The target is an HxlR family transcriptional regulator from Enterobacterales: MKKSDWIRCDVMAKGCPSRTVLQHLSSKWGSLIVVALLSETHRFSSLKRKIDGISEKILSQNLQLLECDGMVIRHSFNEIPPHVEYSLTTLGKDVAIKLQELIFIIESSQEFVLNKK

The starting design is an 83-residue minibinder: DSAYEAYFQRLKYLMKKYGLMDLLKNAKTDEDLFFALLDVFDELGKKPGRREFADIMSDMLAEDPEAFVREFKKFLRREGLMN

In silico complex, binder last:
Amino acid sequence: MKKSDWIRCDVMAKGCPSRTVLQHLSSKWGSLIVVALLSETHRFSSLKRKIDGISEKILSQNLQLLECDGMVIRHSFNEIPPHVEYSLTTLGKDVAIKLQELIFIIESSQEFVLNKK
Amino acid sequence: DSAYEAYFQRLKYLMKKYGLMDLLKNAKTDEDLFFALLDVFDELGKKPGRREFADIMSDMLAEDPEAFVREFKKFLRREGLMN
């Protein structure tokens, strides 16, 4: 039995844990959140305002999922009044860079945008 | 908590003004109330001139959700709006 077979994660295989994480990252809101956090840290309200159309509930839910997945850090400064900011882990930064590159490809294609009927 | 009191009085006033109190009606648990408050802040932020206050409330809830929900429940009970 090869060691690589039992530890190898194949996203094409049903039940691979990577599918759940990929689903969170490739979702409409998950991808936008990690890209928004790539350039700077945000408070909850500033992140909501940066991502046009996202609701408070959806933002809260996605931040919890992304934190649980190891992509996002919630940092409490233990201040009065409370001060909390969101940022990316090292892994979250690596993922966000790739998602930003994907978005750049899409945005750079004027023919693609004009023909999306 | 005195840190929350003025904010909660203002929130109560605005929720009544815009008919948003019903969003809290079915909240049975702390988690229910947390999500109901997020819905309230979304709706409040849509009202003319209320965006900044809604953002302040959202940040306060996000920064210490457990304390915010705990103190808001106490406030509602004291005001006769919750059992």

The site includes a helical surface of the target, carrying F44, S45, K48, R49, E56, K57, S60 and Q61, with R43 and S55 in adjoining loops. Beside it are the strands and loop spanning target R74 to Y86. The binder meets this site with helices 3 and 4. All structures and outcomes here are computed, so each verdict on binding is a prediction from a modeled interface, not a measurement. Each trial mutates the best binder so far, called the parent sequence, and is compared with it.

Trial 1. What happens when binder helix 4 takes the mutation E to I at position 63?

Result: The mutation is predicted to be very damaging. Binder E63 forms a salt bridge with target R43, makes a backbone hydrogen bond to R74 and rests against P82, H83 and V84. The variant has no reliable modeled placement, but isoleucine's rigid branching may fit poorly here, with no charge to compensate.

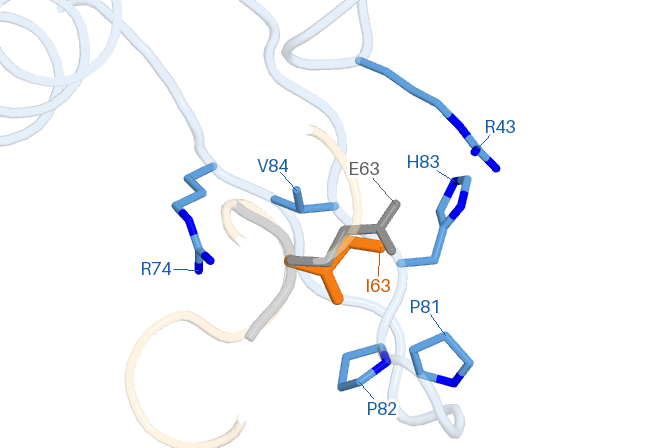
E to I at position 63 near target R43, R74, P82 and H83, with the old side chain gray, the new one orange and target residues blue. The close-ups each come from a single predicted structure, whose polar contacts are dashed; the text counts only contacts that most of the models share.

Trial 2. How does the binder fare with F to K at position 35, D to N at position 59 and A to V at position 62?

Result: It is predicted to bind far worse, and its placement is uncertain. In the parent sequence, F35 lies against target K57 and Q61, D59 hydrogen-bonds to target S45, and A62 touches target F44. An aromatic ring, a negative charge and a small side chain go at once, so none can be singled out.

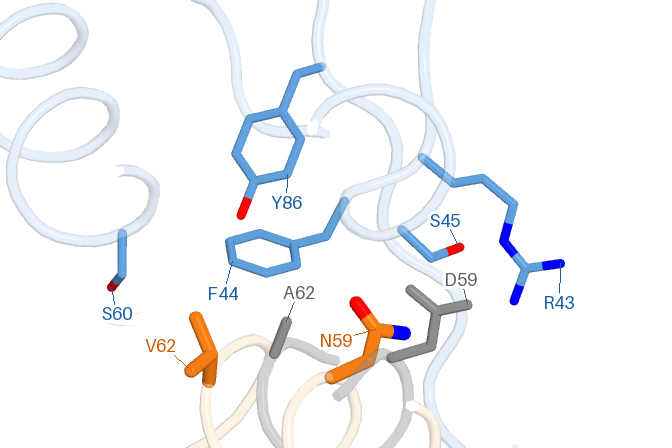
D to N at position 59 and A to V at position 62, with target R43, F44, S45 and S60.

Trial 3. What does S to H at position 58 do?

Result: It is expected to hurt greatly. Binder S58, on helix 4, sits against target F44 and hydrogen-bonds to E56. No dependable complex emerges with histidine, whose ring may be too large for a space that suits a hydroxyl group.

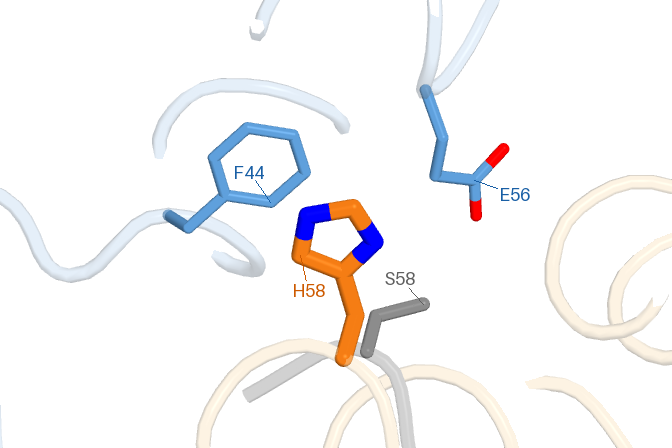
S to H at position 58, with target F44 and E56.

Trial 4. One turn back along helix 4, what follows from D to L at position 55?

Result: The mutation is expected to reduce affinity. Binder D55 touches target S45 and forms a salt bridge with R49. Leucine's contacts cannot be assigned with confidence, but a hydrocarbon cannot keep that charge pair, which is a plausible cost.

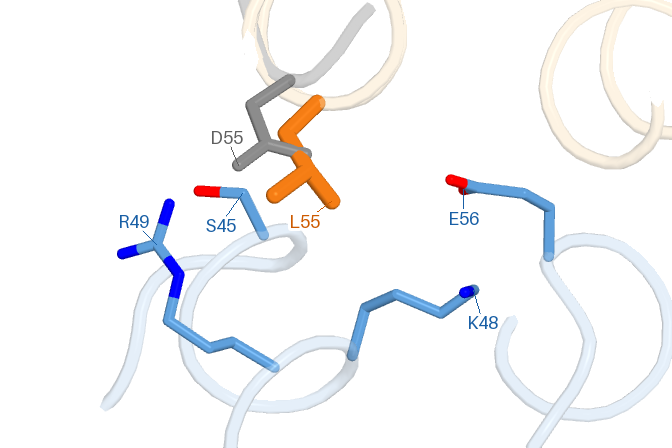
D to L at position 55, near target S45, K48 and R49.

Trial 5. What is the effect of D to S at position 59?

Result: The variant is predicted to bind much worse and has no well-defined position on the target. Binder D59 lies against target R43 and hydrogen-bonds to both the side chain and backbone of S45. Serine, shorter and neutral, probably cannot reproduce what the two carboxylate oxygens offer.

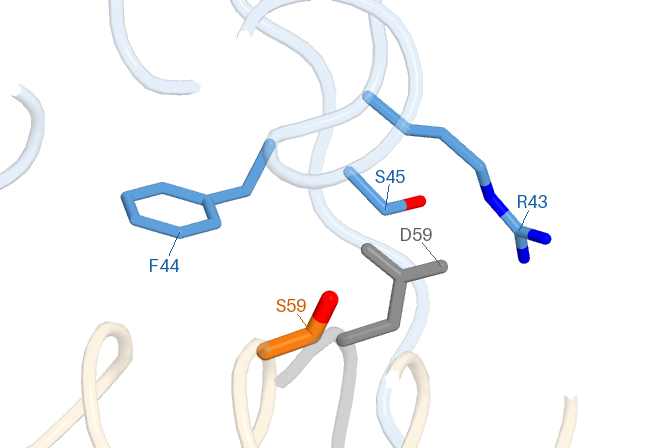
D to S at position 59, with target R43, F44 and S45.

Trial 6. On helix 3, how does D to Q at position 42 compare?

Result: It is predicted to be damaging. Binder D42 forms a salt bridge with target K48, touches S55 and hydrogen-bonds to the backbone of E56, despite that residue's like charge. The variant's geometry is uncertain, but losing the salt bridge may outweigh any relief from repulsion.

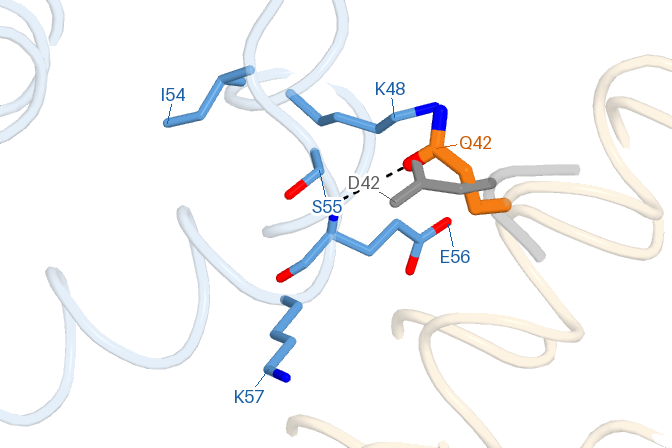
D to Q at position 42, beside target K48, S55 and E56.

Trial 7. What comes of combining F to V at position 34, D to G at position 42 and E to K at position 63?

Result: Together they are expected to hurt, and they yield no trustworthy complex. Binder F34 loses the ring that meets target S60, while positions 42 and 63 lose the acids paired with target K48 and R43. Glycine may also loosen helix 3, though the effects cannot be separated.

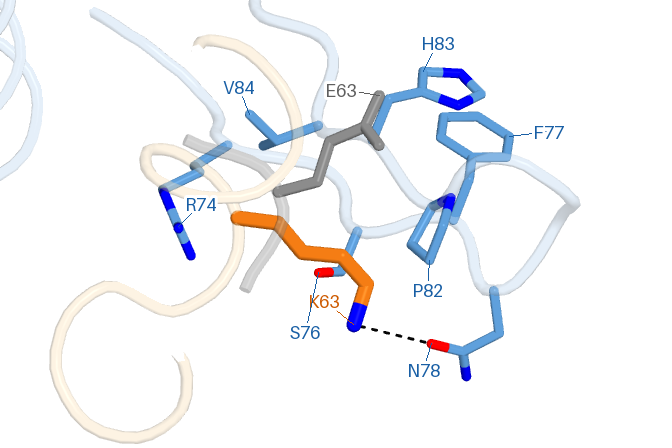
E to K at position 63, among target R74, S76, P82 and H83.

Trial 8. What about F to D at position 41, D to H at position 42 and E to F at position 63?

Result: This set is predicted to be severely damaging. Binder F41 leans on target E56, so aspartate there could bring two negative charges together. The other mutations remove the partners of target K48 and R43. Without a reliable placement, each remains only a possible cause.

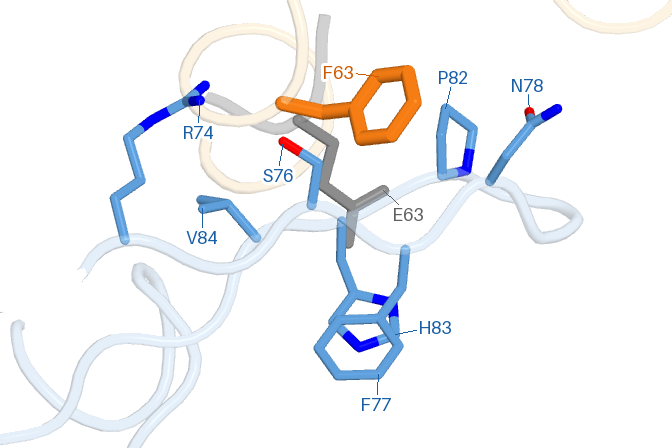
E to F at position 63, with target R74, S76, P82 and H83.

Trial 9. How does the binder respond to F to R at position 41?

Result: It is predicted to bind far worse. Arginine might seem a natural partner for target E56, which binder F41 touches, yet no convincing complex forms in the model. The contacts do not explain this; perhaps the ring helps support the binder's own fold.

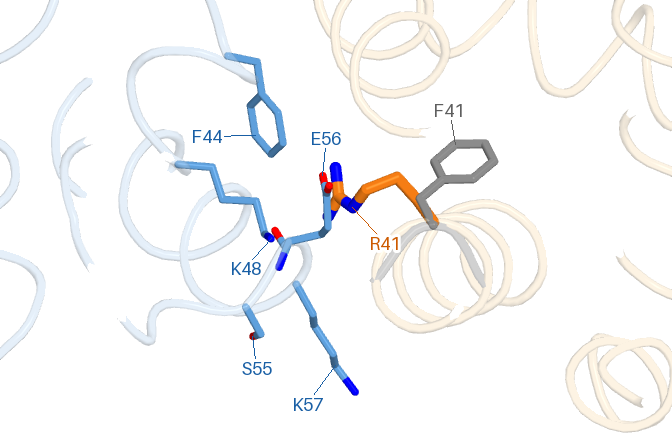
F to R at position 41, overlaid on the parent sequence's pose near target K48, E56 and K57.

Trial 10. What does A to M at position 62 bring to helix 4?

Result: The mutation is predicted to be advantageous. Like alanine, binder M62 touches target F44 and makes a backbone hydrogen bond to R74, but it also reaches target S60. Its flexible, nonpolar chain appears to fill room that alanine leaves empty, although binder F41 loses contact with target E56. This variant replaces the starting design as the parent sequence.

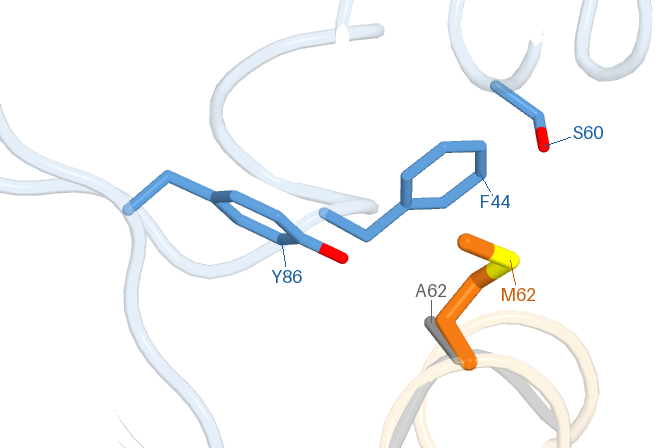
A to M at position 62, with target F44, S60 and Y86.

Trial 11. What is the outcome of R to D at position 51, E to W at position 52 and D to W at position 59?

Result: The combination is expected to reduce affinity sharply, leaving the binder's placement unresolved. Binder R51 sits near the like charge of target R49, and binder E52 only grazes that arginine. Binder D59 now has a salt bridge to target R43 alongside its hydrogen bonds to S45. Tryptophan at 59 could cancel any benefit of reversing the charge at 51, but this trial isolates neither.

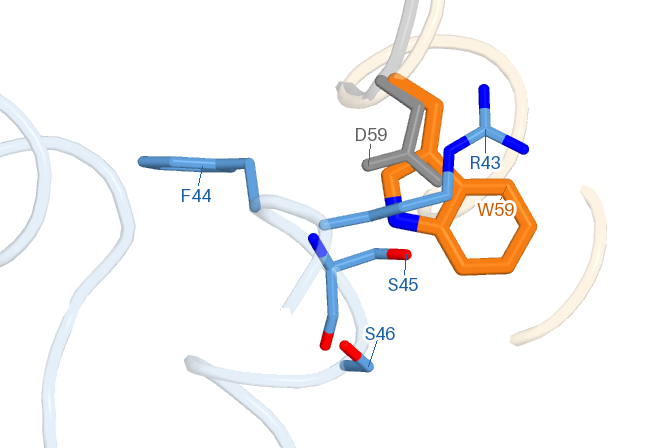
D to W at position 59, overlaid on the parent sequence's pose beside target R43, F44 and S45.

Trial 12. What happens with M to W at position 62?

Result: Tryptophan is expected to hurt badly, and the model cannot settle on a complex. Binder M62 can bend to fit against target F44 and S60, whereas a broad, rigid ring probably cannot. Alanine, methionine and tryptophan together suggest a space of limited size.

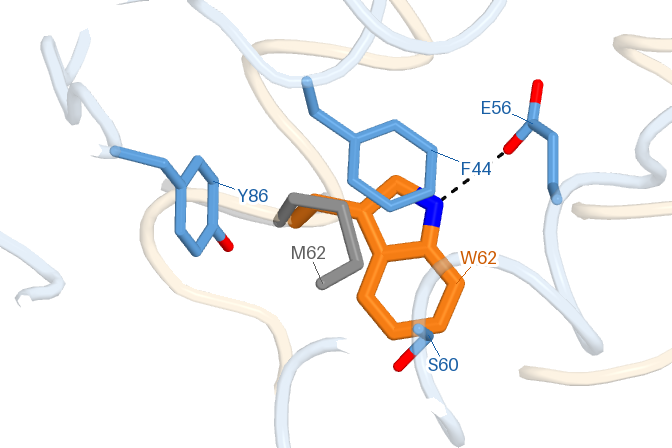
M to W at position 62, near target F44, E56, S60 and Y86.

Trial 13. How do F to K at position 35, D to E at position 55 and M to A at position 62 fare together?

Result: The variant is predicted to bind worse. Binder K35 only brushes target K57, where phenylalanine meets both K57 and Q61, and binder A62 no longer reaches target S60. Binder E55 keeps the salt bridge to target R49. Contacts gained by binder F41 and M60, with target E56 and P82 respectively, apparently do not compensate. Trial 10 suggests that losing methionine explains at least part of the decline.

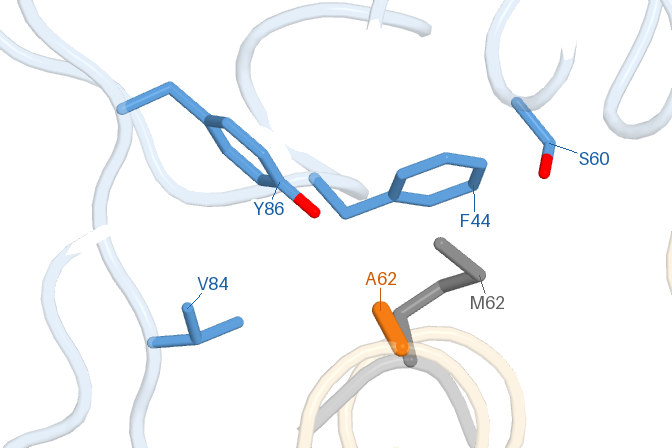
M to A at position 62, with target F44, S60, V84 and Y86.

Trial 14. What is the effect of E to A at position 63?

Result: It is expected to enhance affinity greatly. Binder A63 gives up the salt bridge to target R43 and the contacts with V84, but stays against P82 and H83, and its backbone now hydrogen-bonds to target S76 as well as R74. Binder M60 also meets target P81. A small side chain may let the helix end nestle against the strands in a way that isoleucine does not. A63 joins M62 in the parent sequence.

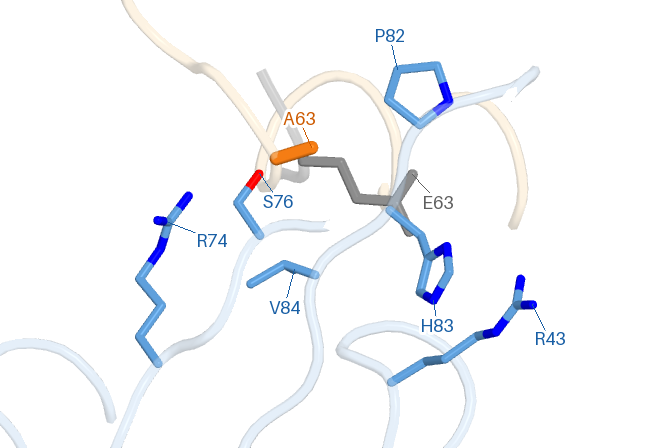
E to A at position 63, among target R43, R74, S76, P82 and H83.

Trial 15. What does D to L at position 42 do?

Result: The mutation is predicted to be highly damaging. Binder L42 has only a backbone hydrogen bond to target E56, without aspartate's salt bridge to K48 or its packing against S55 and E56. A nonpolar side chain seems ill suited to this polar patch.

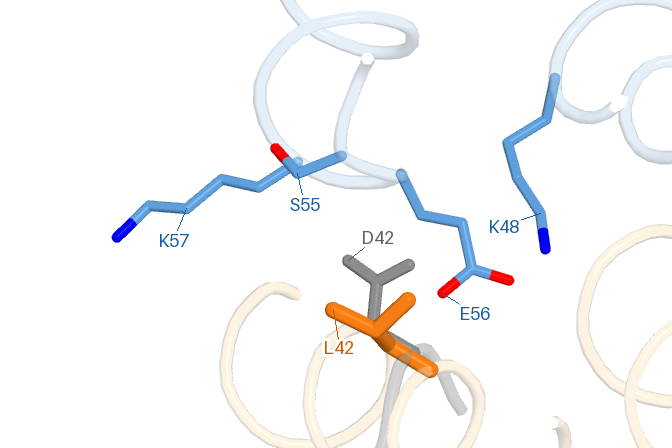
D to L at position 42, with target K48, S55, E56 and K57.

Trial 16. What follows from D to R at position 42, D to H at position 55 and A to F at position 63?

Result: This variant is predicted to bind much worse and cannot be placed with confidence. The binder loses the acids that pair with target K48 and R49, and gains a large ring where alanine fits against target P82 and H83. All three mutations could contribute.

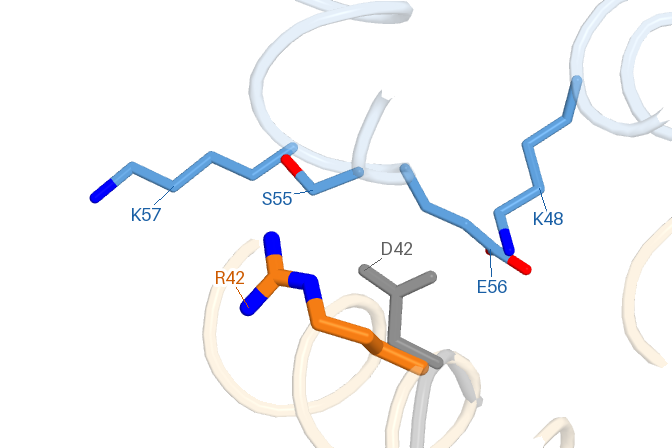
D to R at position 42, overlaid on the parent sequence's pose near target K48, S55 and E56.

Trial 17. How does the binder fare with A to P at position 6, R to E at position 50 and D to Y at position 64?

Result: These mutations are expected to help. In the loop after helix 4, binder D64 scarcely reaches target R74, whereas Y64 lies against target S76, N78 and P82 and hydrogen-bonds to the N78 backbone. Binder positions 6 and 50 make no lasting target contact before or after. Tyrosine's ring and hydroxyl offer a plausible explanation, though their effect is not isolated. All three mutations enter the parent sequence.

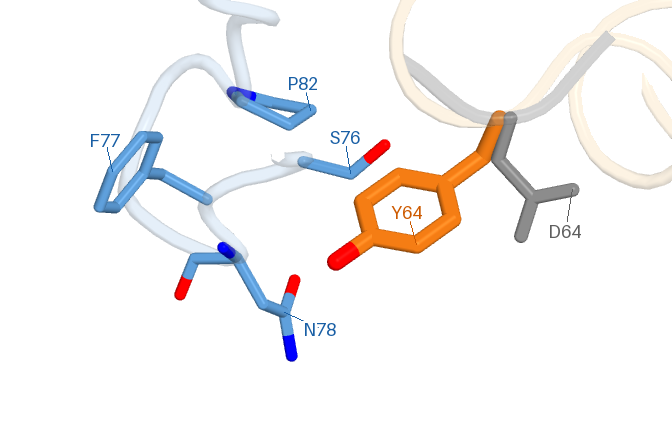
D to Y at position 64, with target S76, F77, N78 and P82.

Trial 18. What happens when D to R at position 42 is made alone?

Result: Arginine is expected to reduce affinity steeply. Binder R42 still touches target E56, but lacks the hydrogen bond to its backbone and the salt bridge to K48, which may now repel it. Binder S58 also loses its hydrogen bond to target E56, and binder D59 its salt bridge to target R43, suggesting that the disturbance spreads to helix 4.

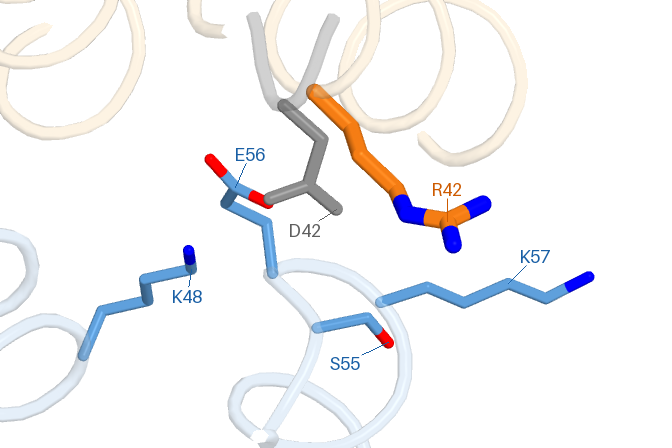
D to R at position 42, beside target K48, S55, E56 and K57.

The best design overall comes from trial 17 and is predicted to bind far better than the start. It carries A to P at position 6, R to E at position 50, A to M at position 62, E to A at position 63 and D to Y at position 64, and its interface is modeled with confidence.

Its sequence is: DSAYEPYFQRLKYLMKKYGLMDLLKNAKTDEDLFFALLDVFDELGKKPGEREFADIMSDMLMAYPEAFVREFKKFLRREGLMN

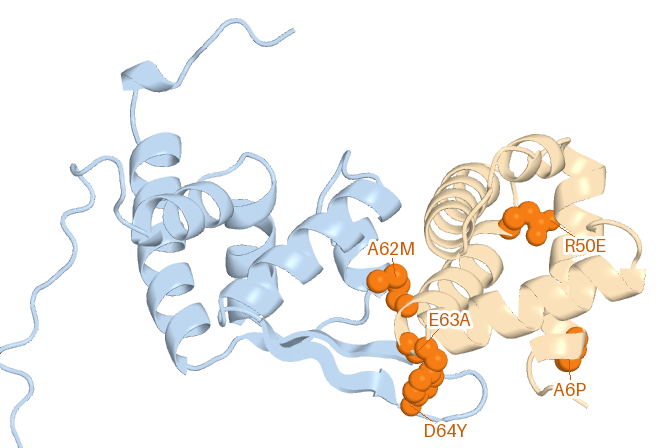
The whole final complex, with the target pale blue, the binder pale orange and side chains that differ from the start as orange spheres.

Against this target, the predictions favor acidic side chains facing the basic residues: binder D42 with target K48, binder D55 with target R49, and binder D59 with target R43 and the neighboring S45. They also favor a small hydrogen-bonding serine at binder position 58, next to target F44 and E56. Binder F35 and L38 add packing along target E56, K57 and Q61, though neither is tested alone. At the end of helix 4, the preferred pattern is a flexible nonpolar residue at 62 against target F44 and S60, and a small one at 63 whose backbone can reach target R74 and S76. Less certainly, it includes tyrosine at 64 against target N78 and P82.

The predictions disfavor removing the negative charge at binder positions 42, 55 or 59, and placing arginine at 41, histidine at 58, tryptophan at 62 or isoleucine at 63. Not every salt bridge needs keeping, however: at position 63, a close fit appears to be worth more than the charge pair.